# Fitting a nanobody to an acidic, aromatic surface

How can a binder cover a site where charged and oily groups lie side by side? On the [ribosomal protein bS18]-alanine N-acetyltransferase of Parvimonas, strands present glutamates among hydrophobic side chains, flanked by aromatic helix and loop residues. Covering the oily groups sheds water favorably, but covering a charge has a cost.

The target sequence is: MILYRYAENKDVFDILSLDNENFSNNFKEAFYLEYIKNQRVIVAEKEENVIGYVIFNQILDEAEIYKIVVLKELRKKQIAFKIIEFLLNELKKNNVKKIFLEVRKNNIPAINLYKKCGFINIREIVDYYNNPKENGIMMLKEVV

The starting nanobody is: EVQLVESGGGLVQAGGSLRLSCVASGIDVSKTKLAWYRQPPGNERDWVATIGLVFTNYADSVKGRFTVSRDNAKNTLYLQMNSLEPEDTATYYCWDFLQEIWGQGTLVTVSS

Folding the sequences together gives this model.
Amino acid sequence: MILYRYAENKDVFDILSLDNENFSNNFKEAFYLEYIKNQRVIVAEKEENVIGYVIFNQILDEAEIYKIVVLKELRKKQIAFKIIEFLLNELKKNNVKKIFLEVRKNNIPAINLYKKCGFINIREIVDYYNNPKENGIMMLKEVV
Amino acid sequence: EVQLVESGGGLVQAGGSLRLSCVASGIDVSKTKLAWYRQPPGNERDWVATIGLVFTNYADSVKGRFTVSRDNAKNTLYLQMNSLEPEDTATYYCWDFLQEIWGQGTLVTVSS
Repeated sequence: MILYRYAENKDVFDILSLDNENFSNNFKEAFYLEYIKNQRVIVAEKEENVIGYVIFNQILDEAEIYKIVVLKELRKKQIAFKIIEFLLNELKKNNVKKIFLEVRKNNIPAINLYKKCGFINIREIVDYYNNPKENGIMMLKEVV
Repeated sequence: EVQLVESGGGLVQAGGSLRLSCVASGIDVSKTKLAWYRQPPGNERDWVATIGLVFTNYADSVKGRFTVSRDNAKNTLYLQMNSLEPEDTATYYCWDFLQEIWGQGTLVTVSS
């Protein structure tokens, strides 16, 4: 059974571990703790372990998804879709009308996932990503 | 090679103002998410502000006093700090969220 919920401070190390299994820069922790405090992080939990998360922001009726991460071994099991679905329901309760995100141009599985969630491509950002260098695609979902 | 270089720190009296600069190379400031952090002496690095593609957001402790902005022509991120307090004393760092790199920092000292 997978539980989808807002993150708590106890989740911060699991979240940072998912980001990069080798957590060598703990200065990121302050960034994530502030977002957790403001209810800007949602986690997927299985058997008391965080297996995925989203970090986002909301200002007035607009929101931005900064990052979605799922444990590598579980990426093909619709966990990312369920995290987004939970977030979209929460943002709708909060009267959000527009939701933005960016994704690597060549990440076709993620782009297809976001399209299933109602996002559309609105802008290409040349050389937005590095390592490797790659264009980004900005996508938008309008909440009806 | 991506590089962030902070400047503009110094000694200032309580109630004063400073503007910090973060000059970027190897990235386009207008197209990326950047943040300011600060590290008070003997303490951990704390988040100050983020400027993204859509939103700008501030830590509660600096709201109304600090403003982050971009100068795209100079490829530079600014932090305008007003109404400075001794508790604002820290080394201030620029952070690129996507590249996950820090600048070297610039020291701000606010005296009573």

All structures and binding outcomes here are computational predictions, not measurements. Numbering is sequential along each chain, without an antibody scheme. Each variant changes the baseline, the best nanobody so far, in its binding loops, CDR1 to CDR3.

## Lysine 31 to aspartate, valine 54 to proline, phenylalanine 97 to methionine

What comes of changing every loop at once?

The combination is predicted to be very harmful. In the baseline, Lys31 rests on target Ile125, Val54 on target Glu64 and Phe100, and Phe97 on target Phe31 and Tyr66. The variant cannot be placed reliably, so contacts cannot identify a culprit.

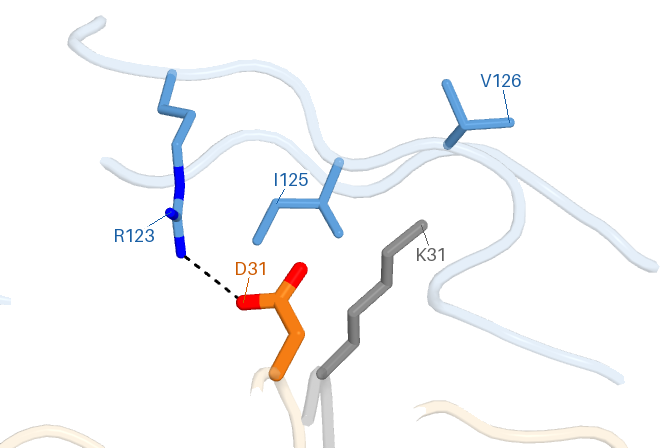
Lysine 31 to aspartate, with the old side chain gray, the new one orange, and target Arg123, Ile125 and Val126 blue. These views use one predicted model apiece and draw its polar contacts as dashes; the text counts only contacts that most of the models share.

## Glycine 26 to tyrosine, glutamine 99 to histidine

How do rings fare at these CDR1 and CDR3 positions?

The prediction is strongly harmful. Gly26 originally grazes target Asn130, to which Gln99 hydrogen-bonds. Rings might crowd that loop, but there is no dependable structure to check.

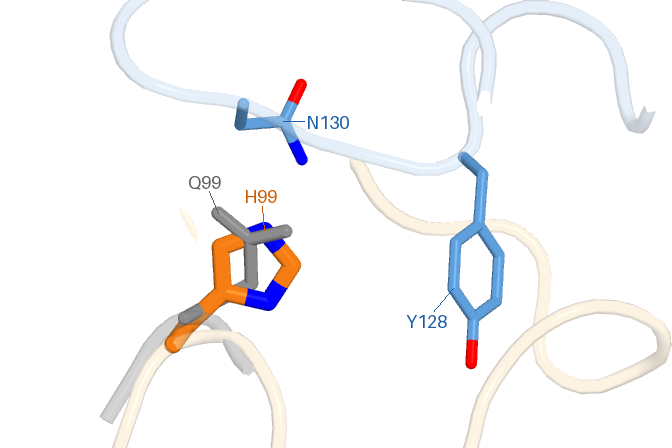
Glutamine 99 to histidine near target Tyr128 and Asn130.

## Lysine 31 to aspartate, phenylalanine 97 to methionine, leucine 98 to valine

What if CDR1 reverses a charge while CDR3 loses bulk?

This is predicted to be helpful and becomes the baseline. Asp31 retains the contact with target Ile125 and adds a salt bridge to target Arg123, plausibly a better neighbor for an acid than for lysine. Met97 touches target Phe31 but not Tyr66, while Val98 still meets target Tyr128 and Tyr129. No single change can take the credit.

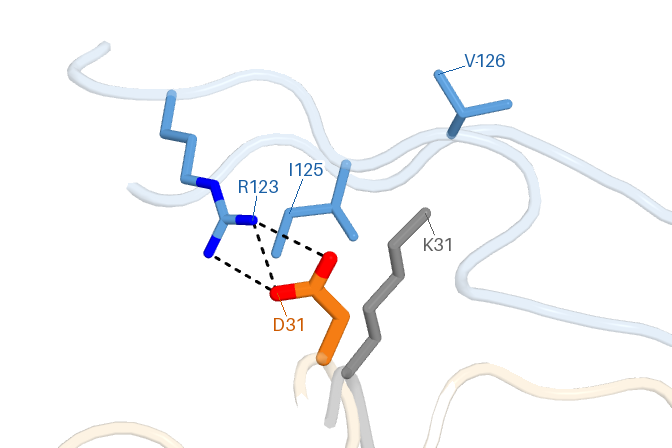
Lysine 31 to aspartate beside target Arg123 and Ile125.

## Aspartate 31 to tyrosine, valine 54 to glycine, glutamate 100 to glutamine

What follows from replacing two acids and trimming CDR2?

A very harmful effect is predicted, with no trustworthy placement. The changes remove the charges pairing Asp31 with target Arg123 and Glu100 with target Lys28 and Lys67, along with the Val54 side chain against target Phe100. Any of these losses could matter.

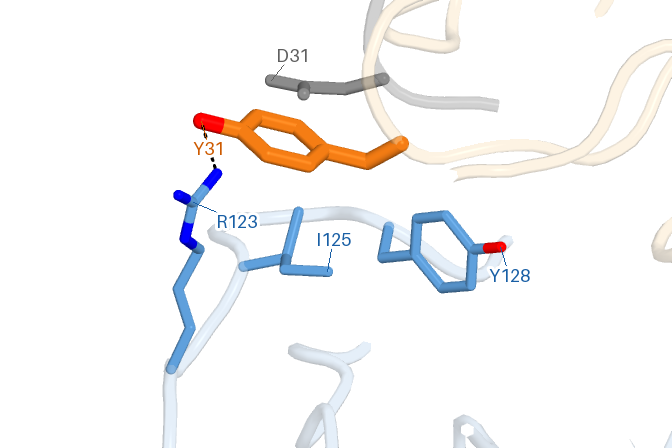
Aspartate 31 to tyrosine near target Arg123, Ile125 and Tyr128.

## Glutamine 99 to asparagine, glutamate 100 to glycine

How does CDR3 respond to smaller residues?

The pair is predicted to be helpful, and both are kept. Asn99 preserves a hydrogen bond to the backbone of target Asn130 and adds packing against target Tyr129. Gly100 gives up the salt bridges to target Lys28 and Lys67, so these appear dispensable. The contacts do not clearly explain the gain, though glycine may let the loop settle differently.

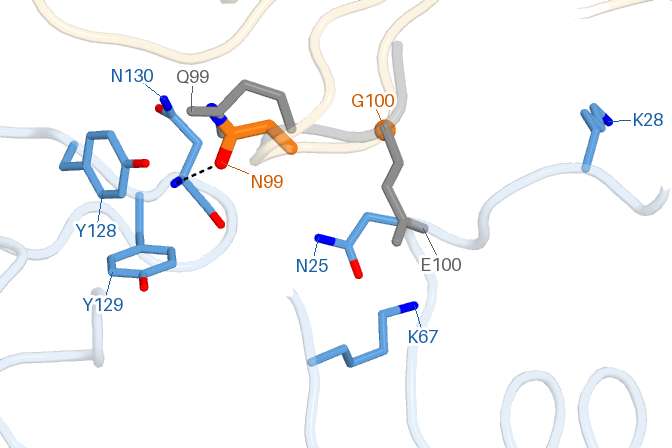
Glutamine 99 to asparagine and glutamate 100 to glycine, with target Lys28, Lys67, Tyr129 and Asn130.

## Phenylalanine 55 to leucine

Does a ring or a branched chain suit this CDR2 position?

Leucine is predicted to be helpful and joins the baseline. It keeps the ring's contacts with target Asn57, Ile59 and Glu62 through Glu64, and also reaches target Gln58. The backbones of binder Leu53 and Leu55 now hydrogen-bond to target Glu64, although binder Lys33 loses its salt bridge there. The smaller side chain probably lets the loop sit closer to the strands.

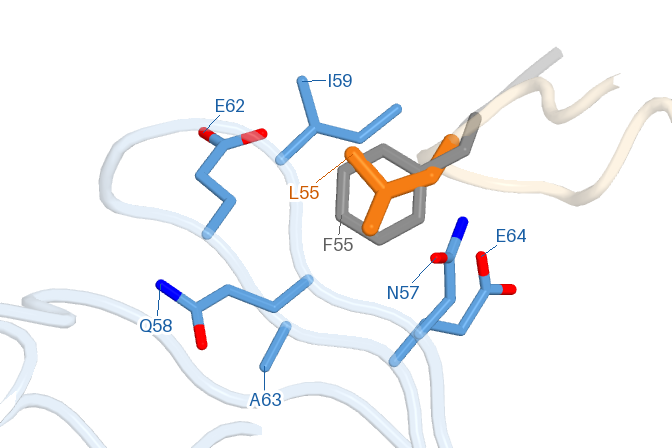
Phenylalanine 55 to leucine beside target Gln58, Ile59 and Glu64.

## Lysine 33 to asparagine, threonine 56 to serine

What do shorter polar residues do in CDR1 and CDR2?

They are predicted to be harmful. Position 33 trades a salt bridge with target Glu102 for a hydrogen bond to target Tyr128, while position 56 remains marginal. Depriving the glutamate of its positive partner is the likelier cost, though the changes are not separated.

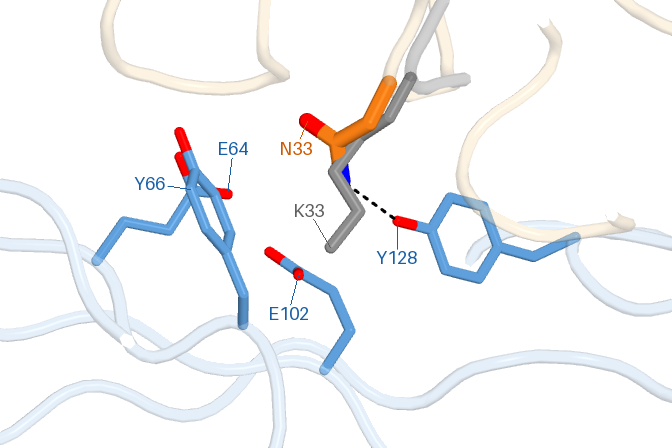
Lysine 33 to asparagine near target Glu64, Glu102 and Tyr128.

## Lysine 33 to arginine, leucine 55 to tyrosine

And what about larger residues in those loops?

These are predicted to be severely harmful. Arg33 pairs with target Glu64 and Glu102, and Tyr55 hydrogen-bonds to target Glu62. However, the CDR2 backbone loses its hydrogen bonds to target Glu64, suggesting that new side-chain bonds do not make up for a poorly seated loop.

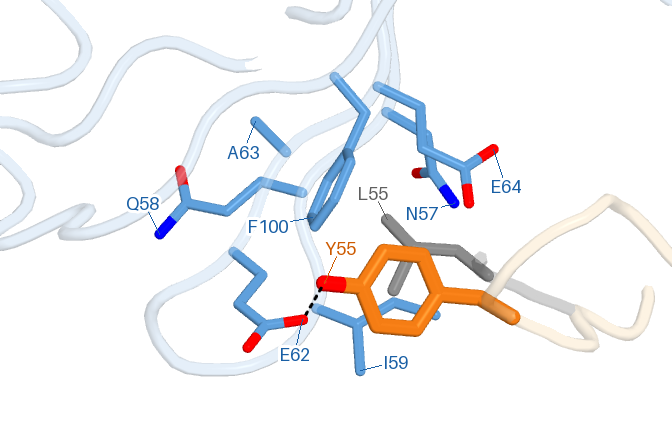
Leucine 55 to tyrosine beside target Ile59, Glu62 and Glu64.

## Glycine 52 to aspartate, asparagine 99 to aspartate

What is the effect of adding acids to CDR2 and CDR3?

The predicted effect is harmful. Asp99 keeps its hold on target Asn130, but Asp52, despite hydrogen-bonding to target Tyr66, puts negative charge beside target Glu64. Repulsion or crowding may explain why the CDR2 backbone bonds to that glutamate disappear.

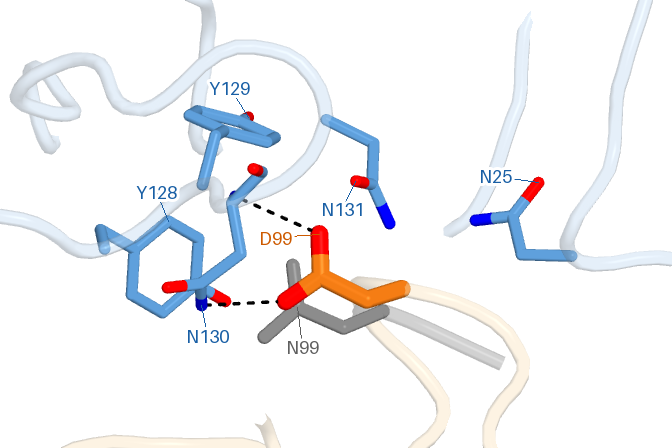
Asparagine 99 to aspartate near target Tyr129 and Asn130.

## Lysine 33 to glutamate, leucine 53 to glutamate, asparagine 99 to tyrosine

How do two glutamates combine with a CDR3 ring?

The set is predicted to be very harmful, and no credible complex emerges. Baseline Lys33 and Leu53 both contact target Glu102, so acids there would probably be repelled. Tyr99 also replaces a compact hydrogen-bonding partner of target Asn130.

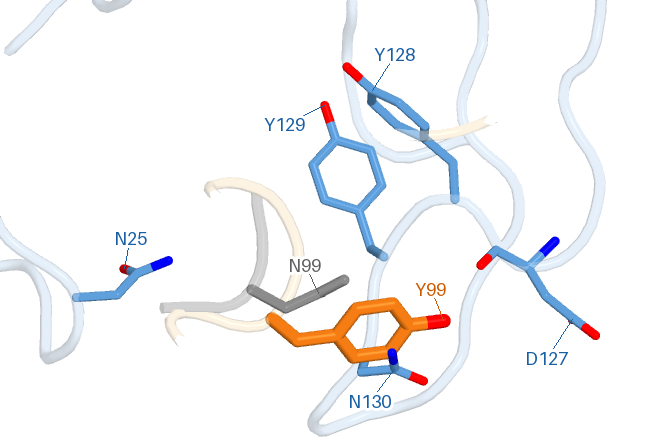
Asparagine 99 to tyrosine, overlaid on the baseline pose, near target Tyr128, Tyr129 and Asn130.

## Leucine 55 to phenylalanine, methionine 97 to phenylalanine

What happens when the original rings return?

Restoring them is predicted to be harmful. Phe97 adds contact with target Phe31, but the CDR2 backbone again loses its bonds to target Glu64. This agrees with the earlier preference for Leu55 and leaves the effect of position 97 unresolved.

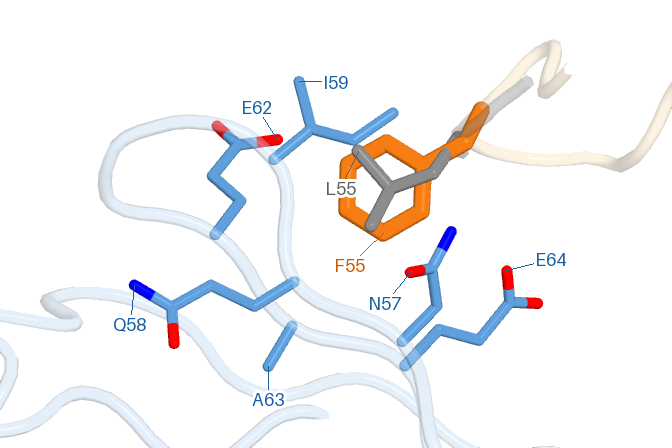
Leucine 55 to phenylalanine beside target Ile59, Ala63 and Glu64.

## Valine 54 to proline, tryptophan 95 to histidine

How does a stiffer CDR2 pair with a smaller CDR3 ring?

Together they are predicted to be helpful, and both carry forward. Pro54 stays against target Phe100, and binder Lys33 regains its salt bridge to target Glu64. Where Trp95 leaned on target Asn26 and Phe27, His95 hydrogen-bonds to that asparagine's backbone. Proline may steady the loop, and its presence in an earlier losing variant shows why a group's result cannot be assigned to each member.

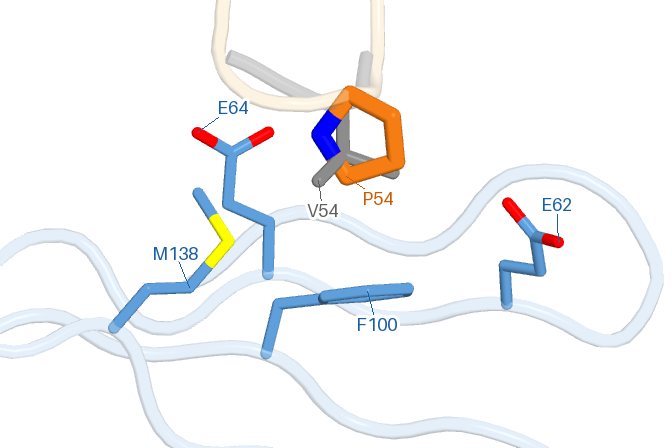
Valine 54 to proline near target Glu64 and Phe100.

## Glycine 52 to aspartate, threonine 56 to leucine

What do added charge and bulk do to CDR2?

They are predicted to be highly harmful, leaving the binding geometry uncertain. Gly52 lies lightly against target Glu64, and Thr56 skims target Asn57 and Ile59. An acid beside the glutamate is again suspect, although leucine may contribute.

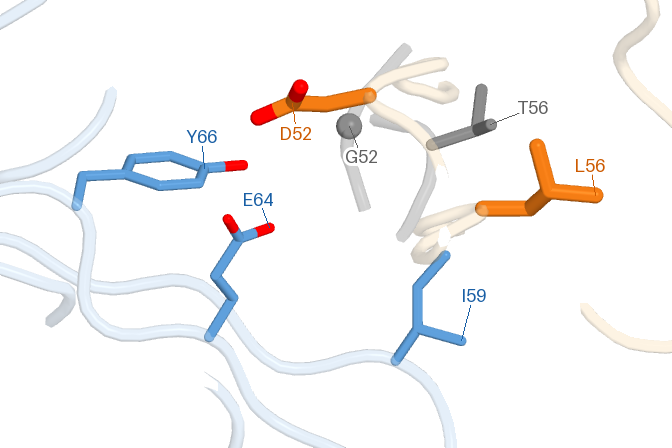
Glycine 52 to aspartate and threonine 56 to leucine, with target Ile59, Glu64 and Tyr66.

## Proline 54 to leucine

How does a larger, more flexible residue compare here?

This change alone is predicted to be very harmful. Leu54 still touches target Phe100, but neighboring Leu55 loses its contact with target Gln58 and its backbone bond to target Glu64. Since valine and proline both allow that bond, the position seems to need compactness.

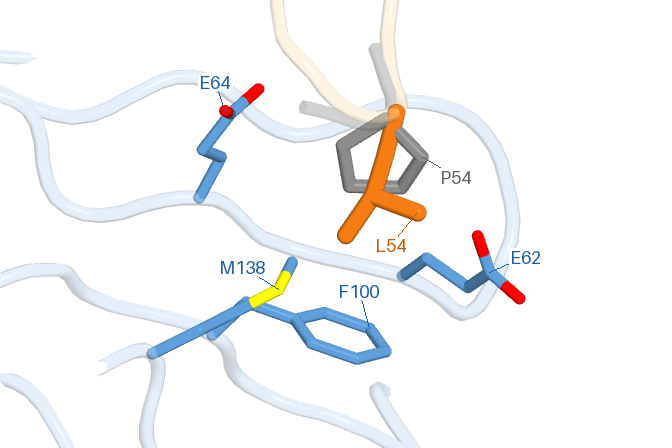
Proline 54 to leucine near target Glu64, Phe100 and Met138.

## Threonine 50 to serine, glycine 52 to glutamine

What if one CDR2 residue shrinks while another grows?

The outcome is predicted to be strongly harmful, without a reliable docked structure. Thr50 only brushes target Phe31, Tyr35 and Tyr66, as Gly52 does target Glu64. Glutamine is neutral, so if position 52 is responsible, space or backbone shape may matter beyond charge.

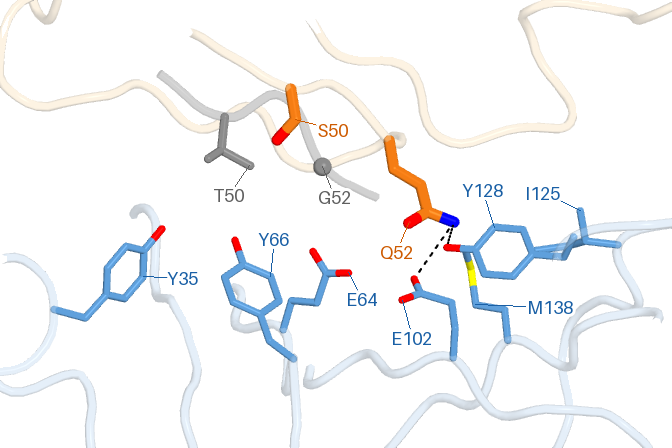
Threonine 50 to serine and glycine 52 to glutamine, with target Tyr35, Glu64 and Tyr66.

## Glycine 52 to serine, leucine 53 to glycine, valine 98 to isoleucine

What results from shifting the CDR2 glycine and enlarging a CDR3 residue?

The variant is predicted to be very harmful. It removes the Leu53 side chain that covers target Tyr128 and Met138, and adds bulk beside target Glu64 and Tyr129. With its placement unresolved, the cause stays open.

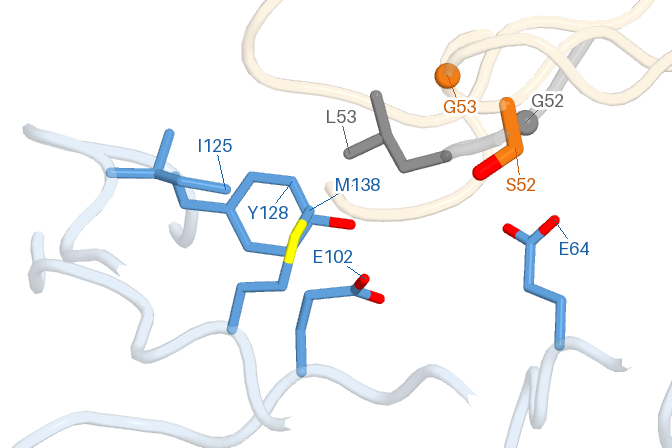
Glycine 52 to serine and leucine 53 to glycine, overlaid on the baseline pose, with target Glu64, Tyr128 and Met138.

## What this target wants

The best design is the variant that introduces Pro54 and His95, and its predicted binding is far better than at the start. It also carries Asp31, Leu55, Met97, Val98, Asn99 and Gly100.

Its sequence is: EVQLVESGGGLVQAGGSLRLSCVASGIDVSDTKLAWYRQPPGNERDWVATIGLPLTNYADSVKGRFTVSRDNAKNTLYLQMNSLEPEDTATYYCHDMVNGIWGQGTLVTVSS

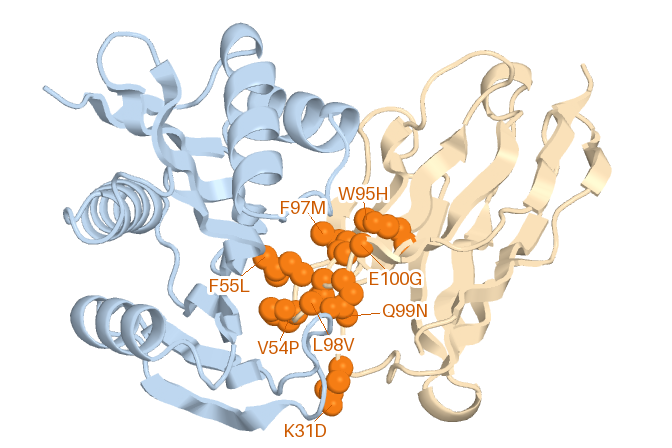
The final complex, with the target pale blue, the binder pale orange and changed side chains as orange spheres.

The predictions favor a compact CDR2 whose backbone hydrogen-bonds to target Glu64: glycine at 52, leucine at 53, proline at 54 and leucine at 55. Only the last two preferences rest on single changes.

They also favor complementary charges, with Lys33 facing target Glu64 and Glu102 and Asp31 facing target Arg123. In CDR3, hydrophobic Met97 and Val98 cover target aromatics, while polar His95 and Asn99 bond to target loop backbones. The unchanged framework contributes too, with Trp47 against the target helix.

The predictions argue against acids near the target's glutamates, rings at binder position 55 and leucine at 54. Replacing binder Gly52 or Lys33 is also disfavored in every combination tried.